Engineer: The target is bacterial ribosome recycling factor: MNEDIIIALPSLIHRVGGETAKQAKAIALQYECELKRVRRSRNWNVTGDAIKVQTYALQLKAHQMISQKLNKQGDGEFHYLIKKIETALLGHADKLETLEAKLIRLITQIPSITLSKLVLLTHCTEAEARVARFEAEGW

The starting minibinder is: SEEEKQRELKRLSDMVEALLLEMAKNFPILVALTKGGEKEAARAVTDKRISLAGKVWAAWRMIAEVEAQ

Backbone model:
């Protein structure tokens, strides 16, 4: 059973403002993550499964990228939040690489790697290795 | 060679940008599916977004490796 990770966001409202925090909270819910103020504190937490928190952070980057293309001023609205999450995720690297991503990385790094070796190294199925090989060819 | 390195960095960076644009473009679709009670479709879209996030992460690792060369 995977444990949720918890990422501290000191003084979130001061750093990003209330409207941005509200948007970030709504986006978090779509990925089964929770952005919530710590009781009687200026600090907030993001909690969720590590992969879902990573996906949430990438969604914030995606929104910020679009916003910056429209209004190109300073750091993006989610910069503080994204940086805090990305820094914390460095400590959870072992939880973040999905099976598919690991297989694609191995194939890209070692193009001659066999399906049998992929199965041995990752404990995937042969079918999963075949799908990853196909996906890696598009890279 | 330095030319090959820069070409690979650009290819990977373009891939990351394309994946992020896809995530931004399709987010309102996910919200609409959730509001419309299309739970299975919303989960399928969420699963694909998790897969896209994994590809972005893999691409960033490759960028870091190329830059370290």
């Amino acid at each position: 059973m995977n444990e949720d990770i918890i990422i501290a966001l000191p003084s979130l409202i001061h750093r990003v403002g209330g409207e941005t925090a509200k948007q970030a909270k709504a986006i978090a819910l779509q990925y089964e993550c929770e952005l919530k103020r710590v009781r009687r504190s200026r600090n907030w937490n993001v909690t969720g499964d590590a992969i879902k928190v990573q996906t949430y952070a990438l969604q914030l980057k995606a929104h910020q990228m679009i916003s910056q293309k429209l209004n190109k001023q300073g750091d993006g609205e989610f910069h503080y939040l994204i940086k805090k999450i990305e820094t914390a995720l460095l400590g959870h690297a072992d939880k973040l690489e999905t099976l598919e991503a690991k297989l694609i990385r191995l194939i890209t790094q070692i193009p001659s790697i066999t399906l049998s070796k992929l199965v041995l190294l990752t404990h995937c199925t042969e079918a999963e290795a075949r799908v990853a090989r196909f996906e890696a060819e598009g890279w | 060679s330095e030319e090959e390195k820069q070409r690979e960095l650009k290819r990977l960076s373009d891939m990351v940008e394309a994946l992020l644009l896809e995530m931004a473009k399709n987010f309102p679709i996910l919200v609409a599916l959730t509001k419309g009670g299309e739970k299975e479709a919303a989960r399928a879209v969420t699963d694909k977004r998790i897969s896209l996030a994994g590809k972005v992460w893999a691409a960033w690792r490759m960028i870091a490796e190329v830059e370290a060369q």

Analyst: All structures and effects on binding here are computed rather than measured, reflecting how a structure prediction model rates the interface.

Engineer: The first round changes binder leucine 20 to isoleucine, lysine 55 to isoleucine and methionine 62 to phenylalanine. What happens?

Analyst: A large predicted loss. Leu20 originally rests against the target's Leu58, Ala62 and Met65, Lys55 forms a salt bridge with its Glu135, and Lys55 and Met62 both touch its Trp139. The variant has no reliable pose, so the lost charge pair is only one possible cause.

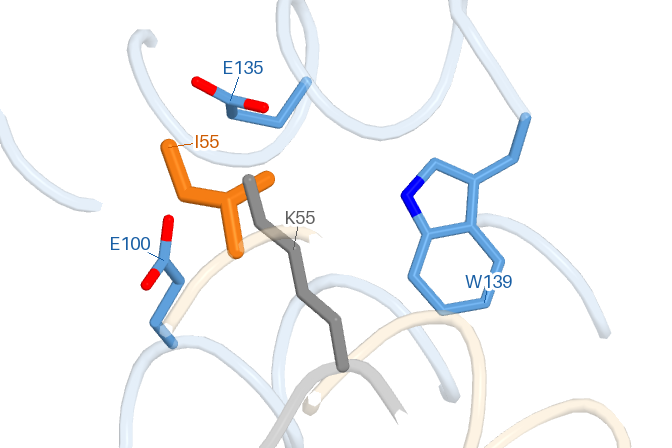
Lysine 55 to isoleucine, overlaid on the earlier pose, with the old side chain gray, the new one orange, and target Glu100, Glu135 and Trp139 blue. Dashes in these pictures mark polar contacts in a single prediction; the text counts only contacts that most of the models share.

Engineer: Back on the starting binder, what about valine 31 to asparagine?

Analyst: The modelled interaction gets weaker. Val31, on the first helix, packs against target Gln30, which asparagine only grazes. Binder Ile50 also loses contact with target Thr55. A polar amide may cover this spot less well than valine.

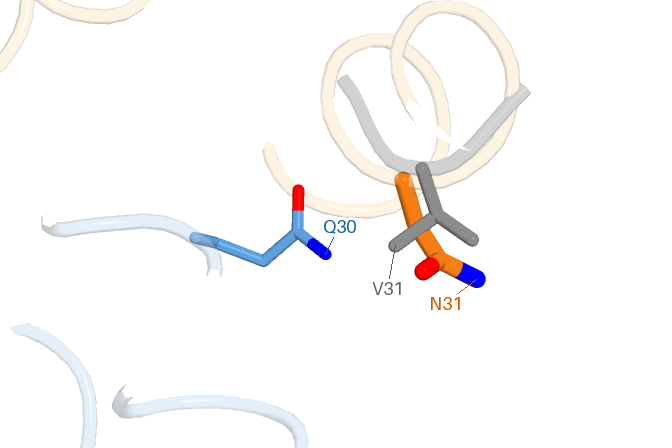
Valine 31 to asparagine beside target Gln30.

Engineer: And leucine 20 to glutamate, phenylalanine 27 to histidine and alanine 58 to tyrosine?

Analyst: Far inferior by the score, with no dependable placement. Binder Phe27 normally lies among target Ile27, Gln30, Gln59 and His63, and Ala58 meets target Trp139. Putting a charge into Leu20's nonpolar patch could be costly, but the substitutions cannot be judged separately.

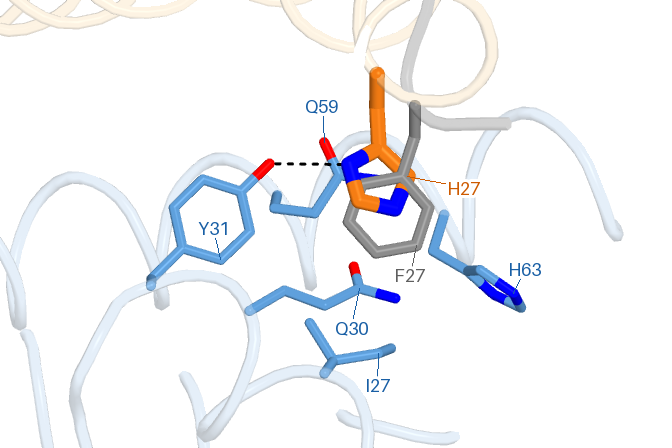
Phenylalanine 27 to histidine among target Ile27, Gln30, Tyr31, Gln59 and His63.

Engineer: What does tryptophan 57 to alanine do alone?

Analyst: It is expected to make a much weaker binder, so the starting design stays. Trp57, on the second helix, covers target Gln54, Leu96 and Glu97. Without the ring no convincing complex emerges, suggesting that this version of the binder relies on that packing.

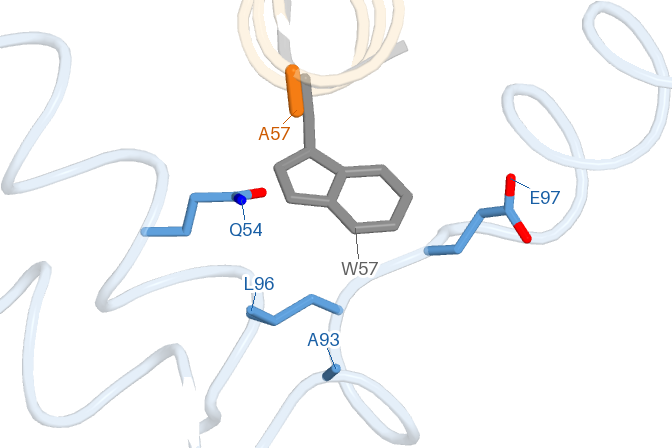
Tryptophan 57 to alanine near target Gln54, Leu96 and Glu97.

Engineer: Next is tryptophan 60 to glutamate.

Analyst: A predicted gain, making this the best design so far. Trp60 lies against target Leu58 and Lys61, whereas glutamate forms a salt bridge with that lysine. The charge pair apparently outweighs the lost ring packing, even though binder Arg61 also stops packing against target Arg105.

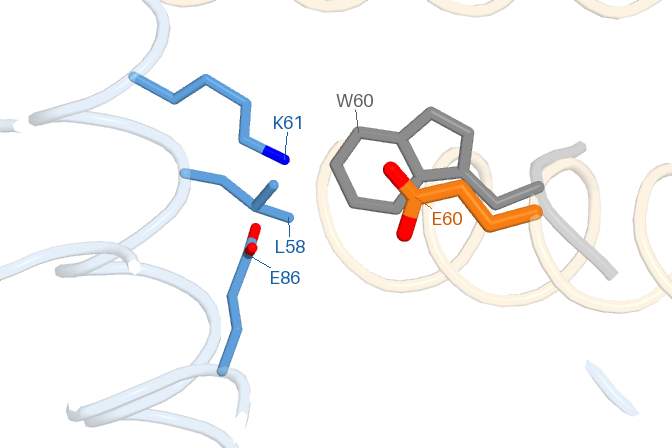
Tryptophan 60 to glutamate with target Leu58, Lys61 and Glu86.

Engineer: Keeping Glu60, how about leucine 20 to tryptophan, valine 31 to leucine and alanine 59 to phenylalanine?

Analyst: The modelled interaction gets much weaker, and the pose is uncertain. Each substitution enlarges a side chain already touching the target: Leu20 at its Leu58 to Met65 stretch, Val31 at its Gln30 and Ala59 at its Trp139. Crowding is a plausible cause.

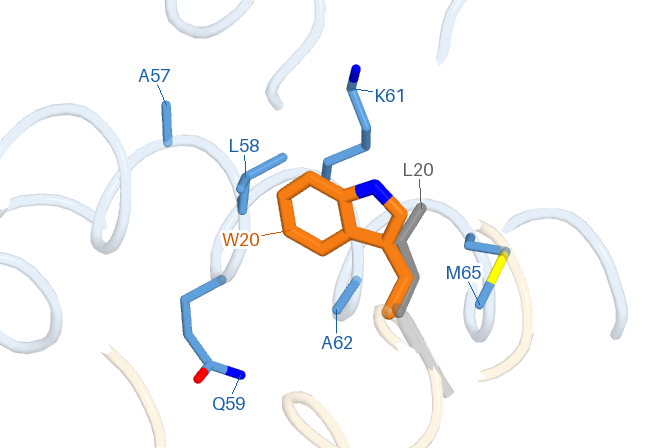
Leucine 20 to tryptophan, overlaid on the earlier pose, with target Leu58, Lys61, Ala62 and Met65.

Engineer: What about tryptophan 57 to alanine with Glu60 present?

Analyst: This time it is superior by the score and is carried forward. Alanine gives up the ring's packing and only brushes target Gln54 and Leu58, while that leucine gains contact with binder Ala53 and loses it with Leu20. The contacts do not explain the reversal, but the two backgrounds differ only at position 60, so these positions appear coupled.

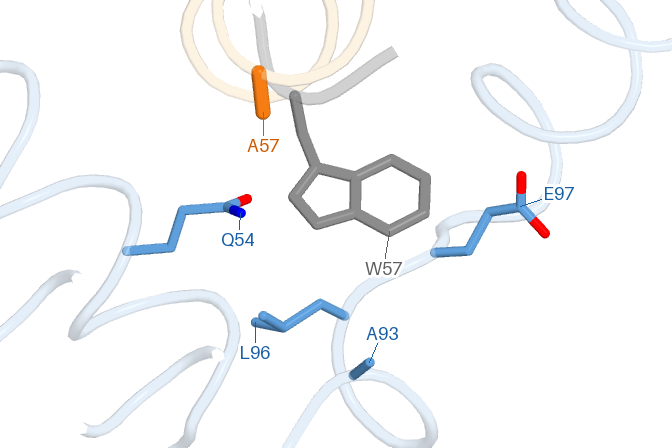
Tryptophan 57 to alanine alongside target Gln54, Ala93, Leu96 and Glu97.

Engineer: On that design, what follows from alanine 58 to leucine?

Analyst: A large predicted loss. Ala58 sits against target Trp139, and the leucine variant cannot be placed with confidence. This design may not accommodate the extra bulk, though there are no new contacts to confirm that.

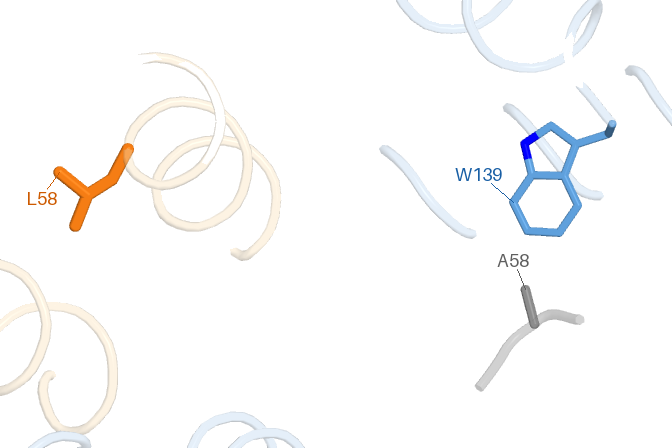
Alanine 58 to leucine, overlaid on the earlier pose, beside target Trp139.

Engineer: The next round combines leucine 21 to phenylalanine, alanine 24 to threonine and isoleucine 50 to histidine.

Analyst: That is expected to bind far more weakly. Beforehand, Leu21 skims target Met65 and Ile66, Ala24 fits against target Ala62 and Ile66, and Ile50 meets target Thr55. Added size or polarity might disturb these fits, but no trustworthy pose shows which.

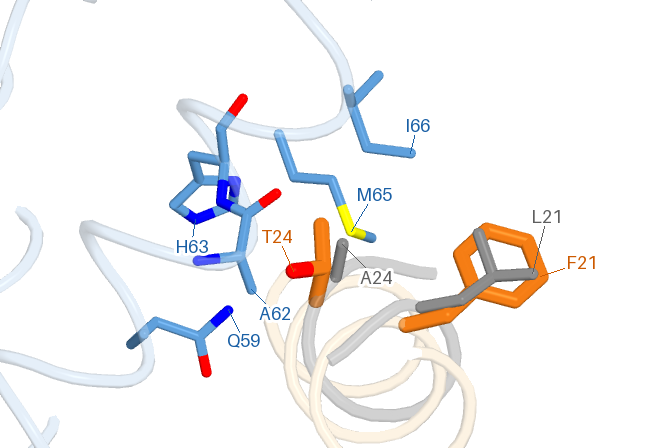
Leucine 21 to phenylalanine and alanine 24 to threonine, overlaid on the earlier pose, near target Ala62, Met65 and Ile66.

Engineer: And glutamate 60 to lysine?

Analyst: Far inferior by the score. The salt bridge to target Lys61 disappears, and the new lysine finds no steady partner. The binder shifts, separating its Glu17 from target Lys69 and its Leu20 from target Lys61 and Ala62. Negative charge seems to suit position 60, despite the target's nearby Glu86.

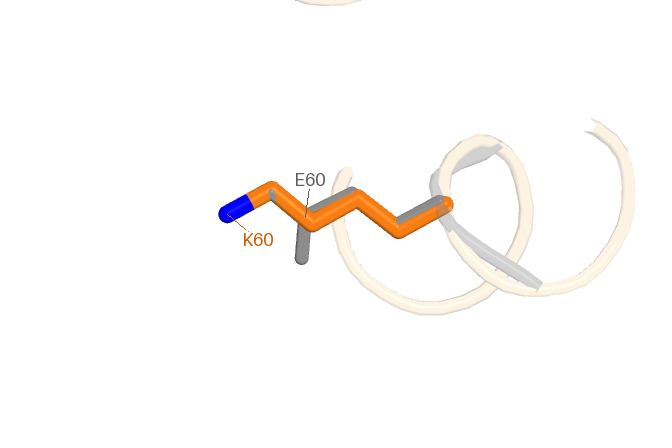
Glutamate 60 to lysine, with the old binder overlaid on the new pose and no target residue close enough to draw.

Engineer: How do methionine 23 to glutamine, arginine 49 to lysine and alanine 53 to asparagine fare?

Analyst: They bring a large predicted loss and no reliable pose. Met23 and Ala53 both pack against target Leu58, while Arg49 hydrogen bonds to target Tyr31 and Gln59. Polar amides may be poor neighbours for that leucine, although none of the substitutions is isolated.

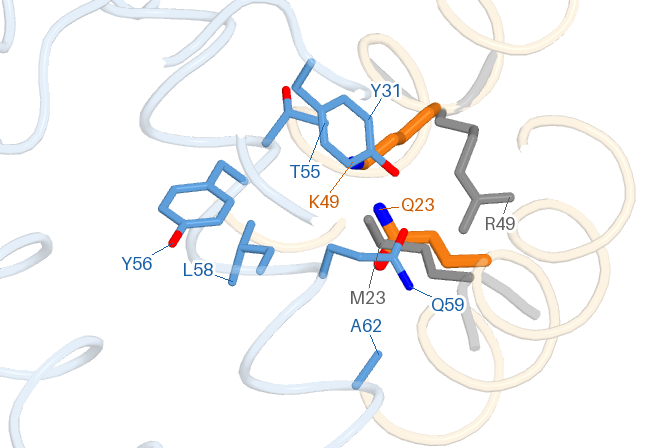
Methionine 23 to glutamine and arginine 49 to lysine, overlaid on the earlier pose, with target Tyr31, Leu58 and Gln59.

Engineer: What about threonine 34 to asparagine, threonine 46 to phenylalanine and arginine 49 to asparagine?

Analyst: The modelled interaction gets stronger, and this becomes the best design so far. Thr46 hardly reaches the target, whereas Phe46 packs against its Tyr31, Glu32 and Lys52. Asn34 keeps the hydrogen bond to target Gln30, and Asn49 keeps those to target Tyr31 and Gln59.

Binder Ile50 adds packing with target Ile51 and Lys52, and binder Arg43 no longer sits near that lysine's like charge. Broader packing and less repulsion probably help, but the credit belongs to the set.

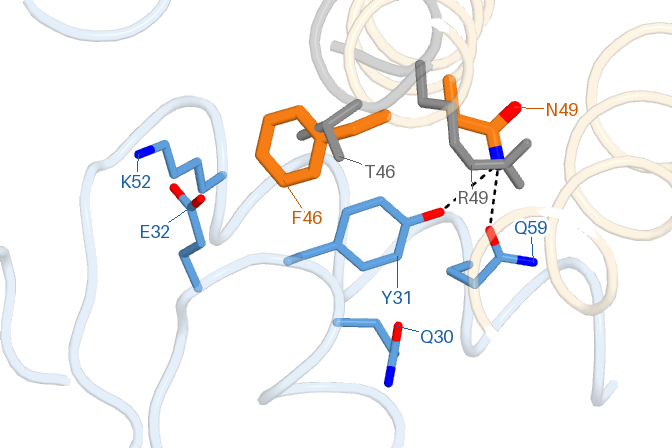
Arginine 49 to asparagine and threonine 46 to phenylalanine with target Tyr31, Glu32, Lys52 and Gln59.

Engineer: From there, what does phenylalanine 46 to histidine do?

Analyst: The prediction is essentially unchanged, so Phe46 stays. Histidine still touches target Tyr31 but not Glu32 or Lys52, and binder Arg43 is again near that lysine. This suggests that neither the wider packing at position 46 nor the relieved repulsion is essential.

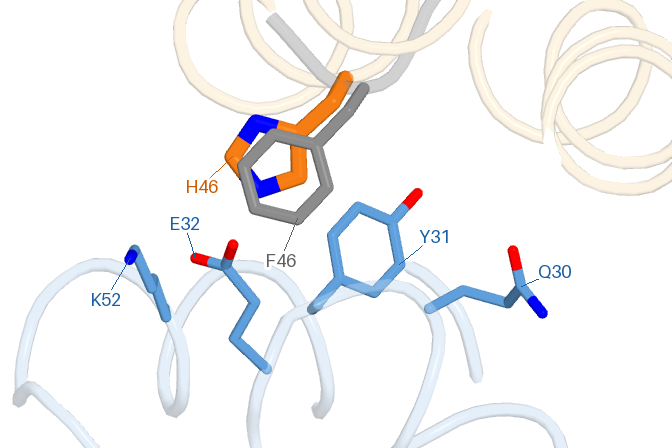
Phenylalanine 46 to histidine near target Tyr31, Glu32 and Lys52.

Engineer: Next come glutamate 17 to leucine, lysine 55 to leucine and valine 56 to phenylalanine.

Analyst: A much weaker binder is expected, with no settled placement. The leucines cannot make the salt bridges to target Lys69 and Glu135, and a bulky ring replaces the valine lying against target Leu58. Either lost charge pairing or crowding could contribute.

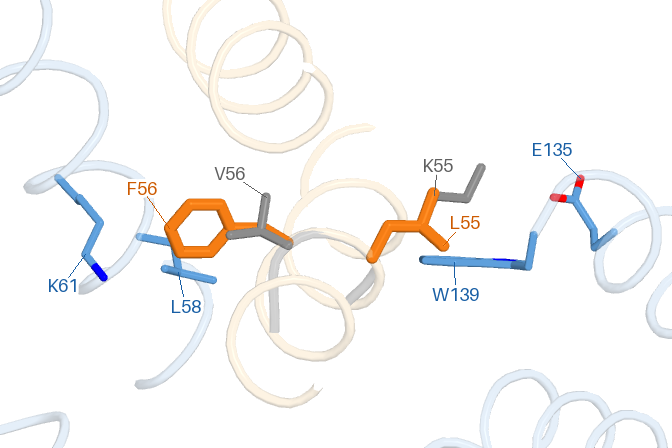
Lysine 55 to leucine and valine 56 to phenylalanine, overlaid on the earlier pose, with target Leu58, Lys61, Glu135 and Trp139.

Engineer: And methionine 15 to valine, glutamate 17 to tryptophan and asparagine 49 to leucine?

Analyst: About level by the score, and not carried forward. Trp17 keeps contact with target Met65 without the salt bridge, and Leu49 stays against target Tyr31 without the hydrogen bonds. Val15 picks up target Trp139, and binder Arg61 pairs with target Glu97. The lost polar contacts may be dispensable, or offset by the additions.

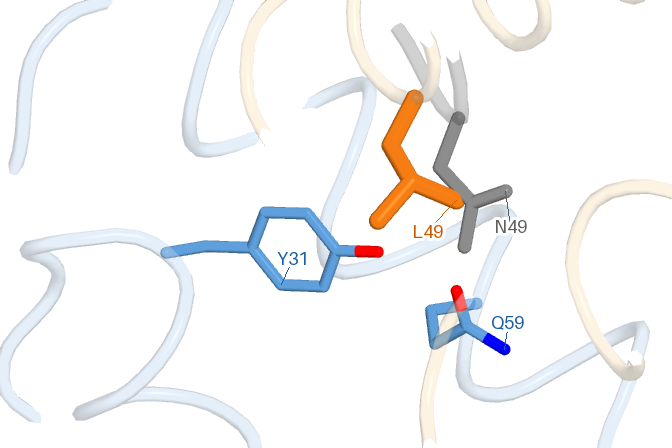
Asparagine 49 to leucine beside target Tyr31 and Gln59.

Engineer: What happens with phenylalanine 27 to tyrosine?

Analyst: The modelled interaction holds steady, and Phe27 remains. Both rings contact target Ile27, Gln30, Tyr31, Gln59 and His63, so the added hydroxyl seems tolerated without offering anything.

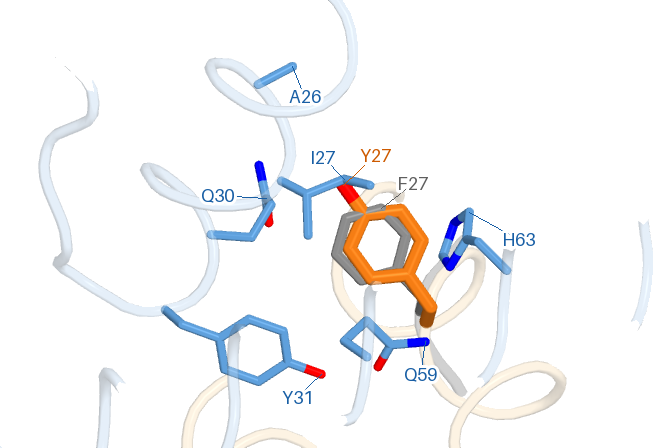
Phenylalanine 27 to tyrosine among target Ile27, Gln30, Tyr31, Gln59 and His63.

Engineer: How about phenylalanine 27 to threonine, leucine 30 to threonine and valine 56 to isoleucine?

Analyst: The predicted loss is large. Thr27 hydrogen bonds to target Tyr31 and Gln59 but lacks the ring's broad packing, and Thr30 loses leucine's contact with that tyrosine. Ile56 still meets target Leu58, while binder Val31 and Asn34 let go of target Gln30. The new hydrogen bonds apparently cannot replace the missing nonpolar surface.

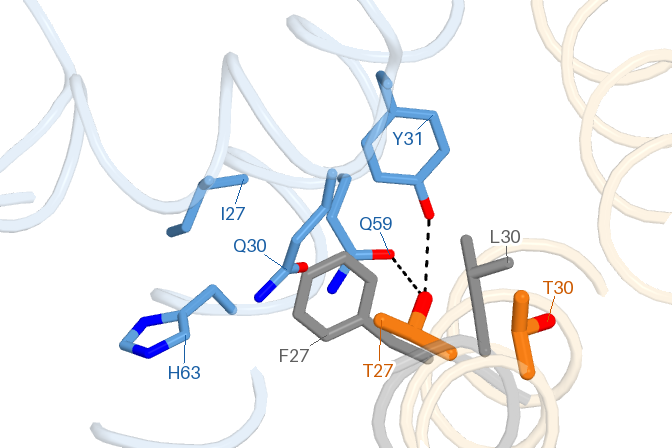
Phenylalanine 27 to threonine and leucine 30 to threonine with target Ile27, Gln30, Tyr31, Gln59 and His63.

Engineer: And leucine 30 to lysine by itself?

Analyst: It is inferior by the score. Leu30 rests against target Tyr31, whereas lysine makes only glancing contact with target Gln30. Threonine also loses that packing, which points to a preference for a hydrophobic side chain here.

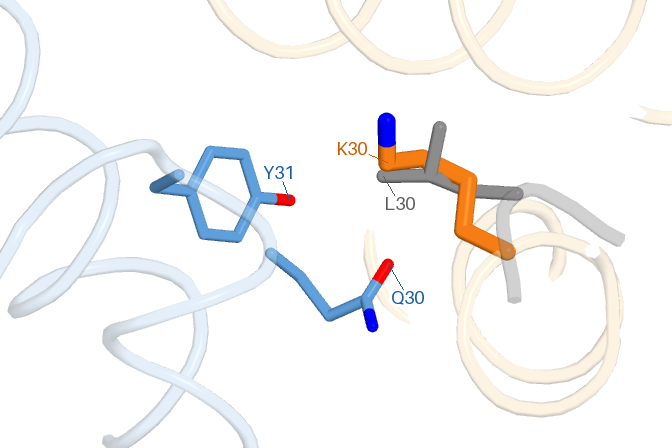
Leucine 30 to lysine beside target Gln30 and Tyr31.

Engineer: What about lysine 25 to isoleucine, asparagine 49 to glutamine and alanine 58 to leucine?

Analyst: This is expected to be a stronger binder, and all three are kept. Ile25 has no steady target contact, and Gln49 preserves the hydrogen bonds to target Tyr31 and Gln59. Binder Leu58 reaches beyond target Trp139 to Ala101, Ile104 and Arg105, while binder Lys55 adds a salt bridge to target Glu100.

The leucine's extra packing plausibly helps. Yet the same substitution alone gives a large predicted loss in an earlier design, so its value seems to depend on the surrounding sequence.

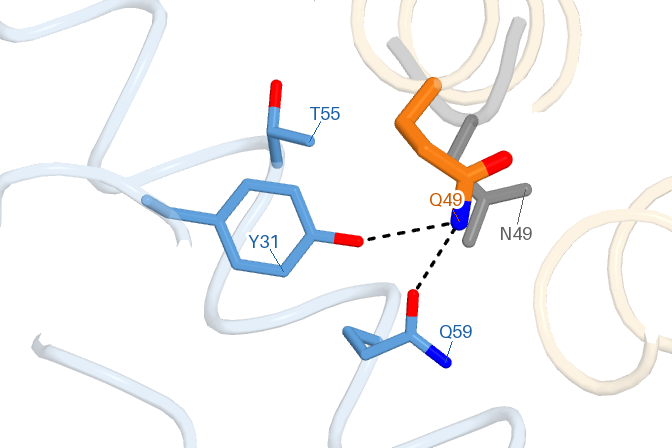
Asparagine 49 to glutamine with target Tyr31, Thr55 and Gln59.

Engineer: Which design is best overall?

Analyst: That one, which is far superior to the start by the score and has a confidently predicted interface. It carries Ile25, Asn34, Phe46, Gln49, Ala57, Leu58 and Glu60.

Its sequence is: SEEEKQRELKRLSDMVEALLLEMAINFPILVALNKGGEKEAARAVFDKQISLAGKVALAERMIAEVEAQ

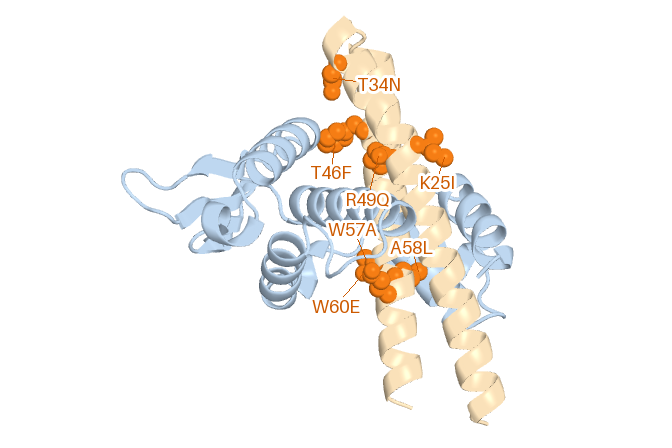
The final complex, with the target pale blue, the binder pale orange and side chains that differ from the start as orange spheres.

Engineer: So what does this target want from a binder?

Analyst: On the binder's first helix, the predictions favor phenylalanine or tyrosine at 27, with hydrophobic Leu30 and Val31, covering the target around Gln30 and Tyr31. Binder Leu20, Met23, Ala53 and Val56 supply a nonpolar surface around target Leu58, though the evidence for them comes from grouped substitutions.

On the second helix, they favor glutamate at 60 opposite target Lys61, and keep Lys55 near target Glu100 and Glu135. Target Tyr31 accepts phenylalanine or histidine at binder position 46 and an amide at 49, whose hydrogen bonds may be optional. Binder Met15, Leu58, Ala59 and Met62 give target Trp139 nonpolar neighbours.

The predictions disfavor lysine at binder positions 30 or 60, asparagine at 31, and combinations that add bulk or polarity around target Leu58. Binder Ala57 and Leu58 are favored only in context, so each needs judging alongside the rest of the design.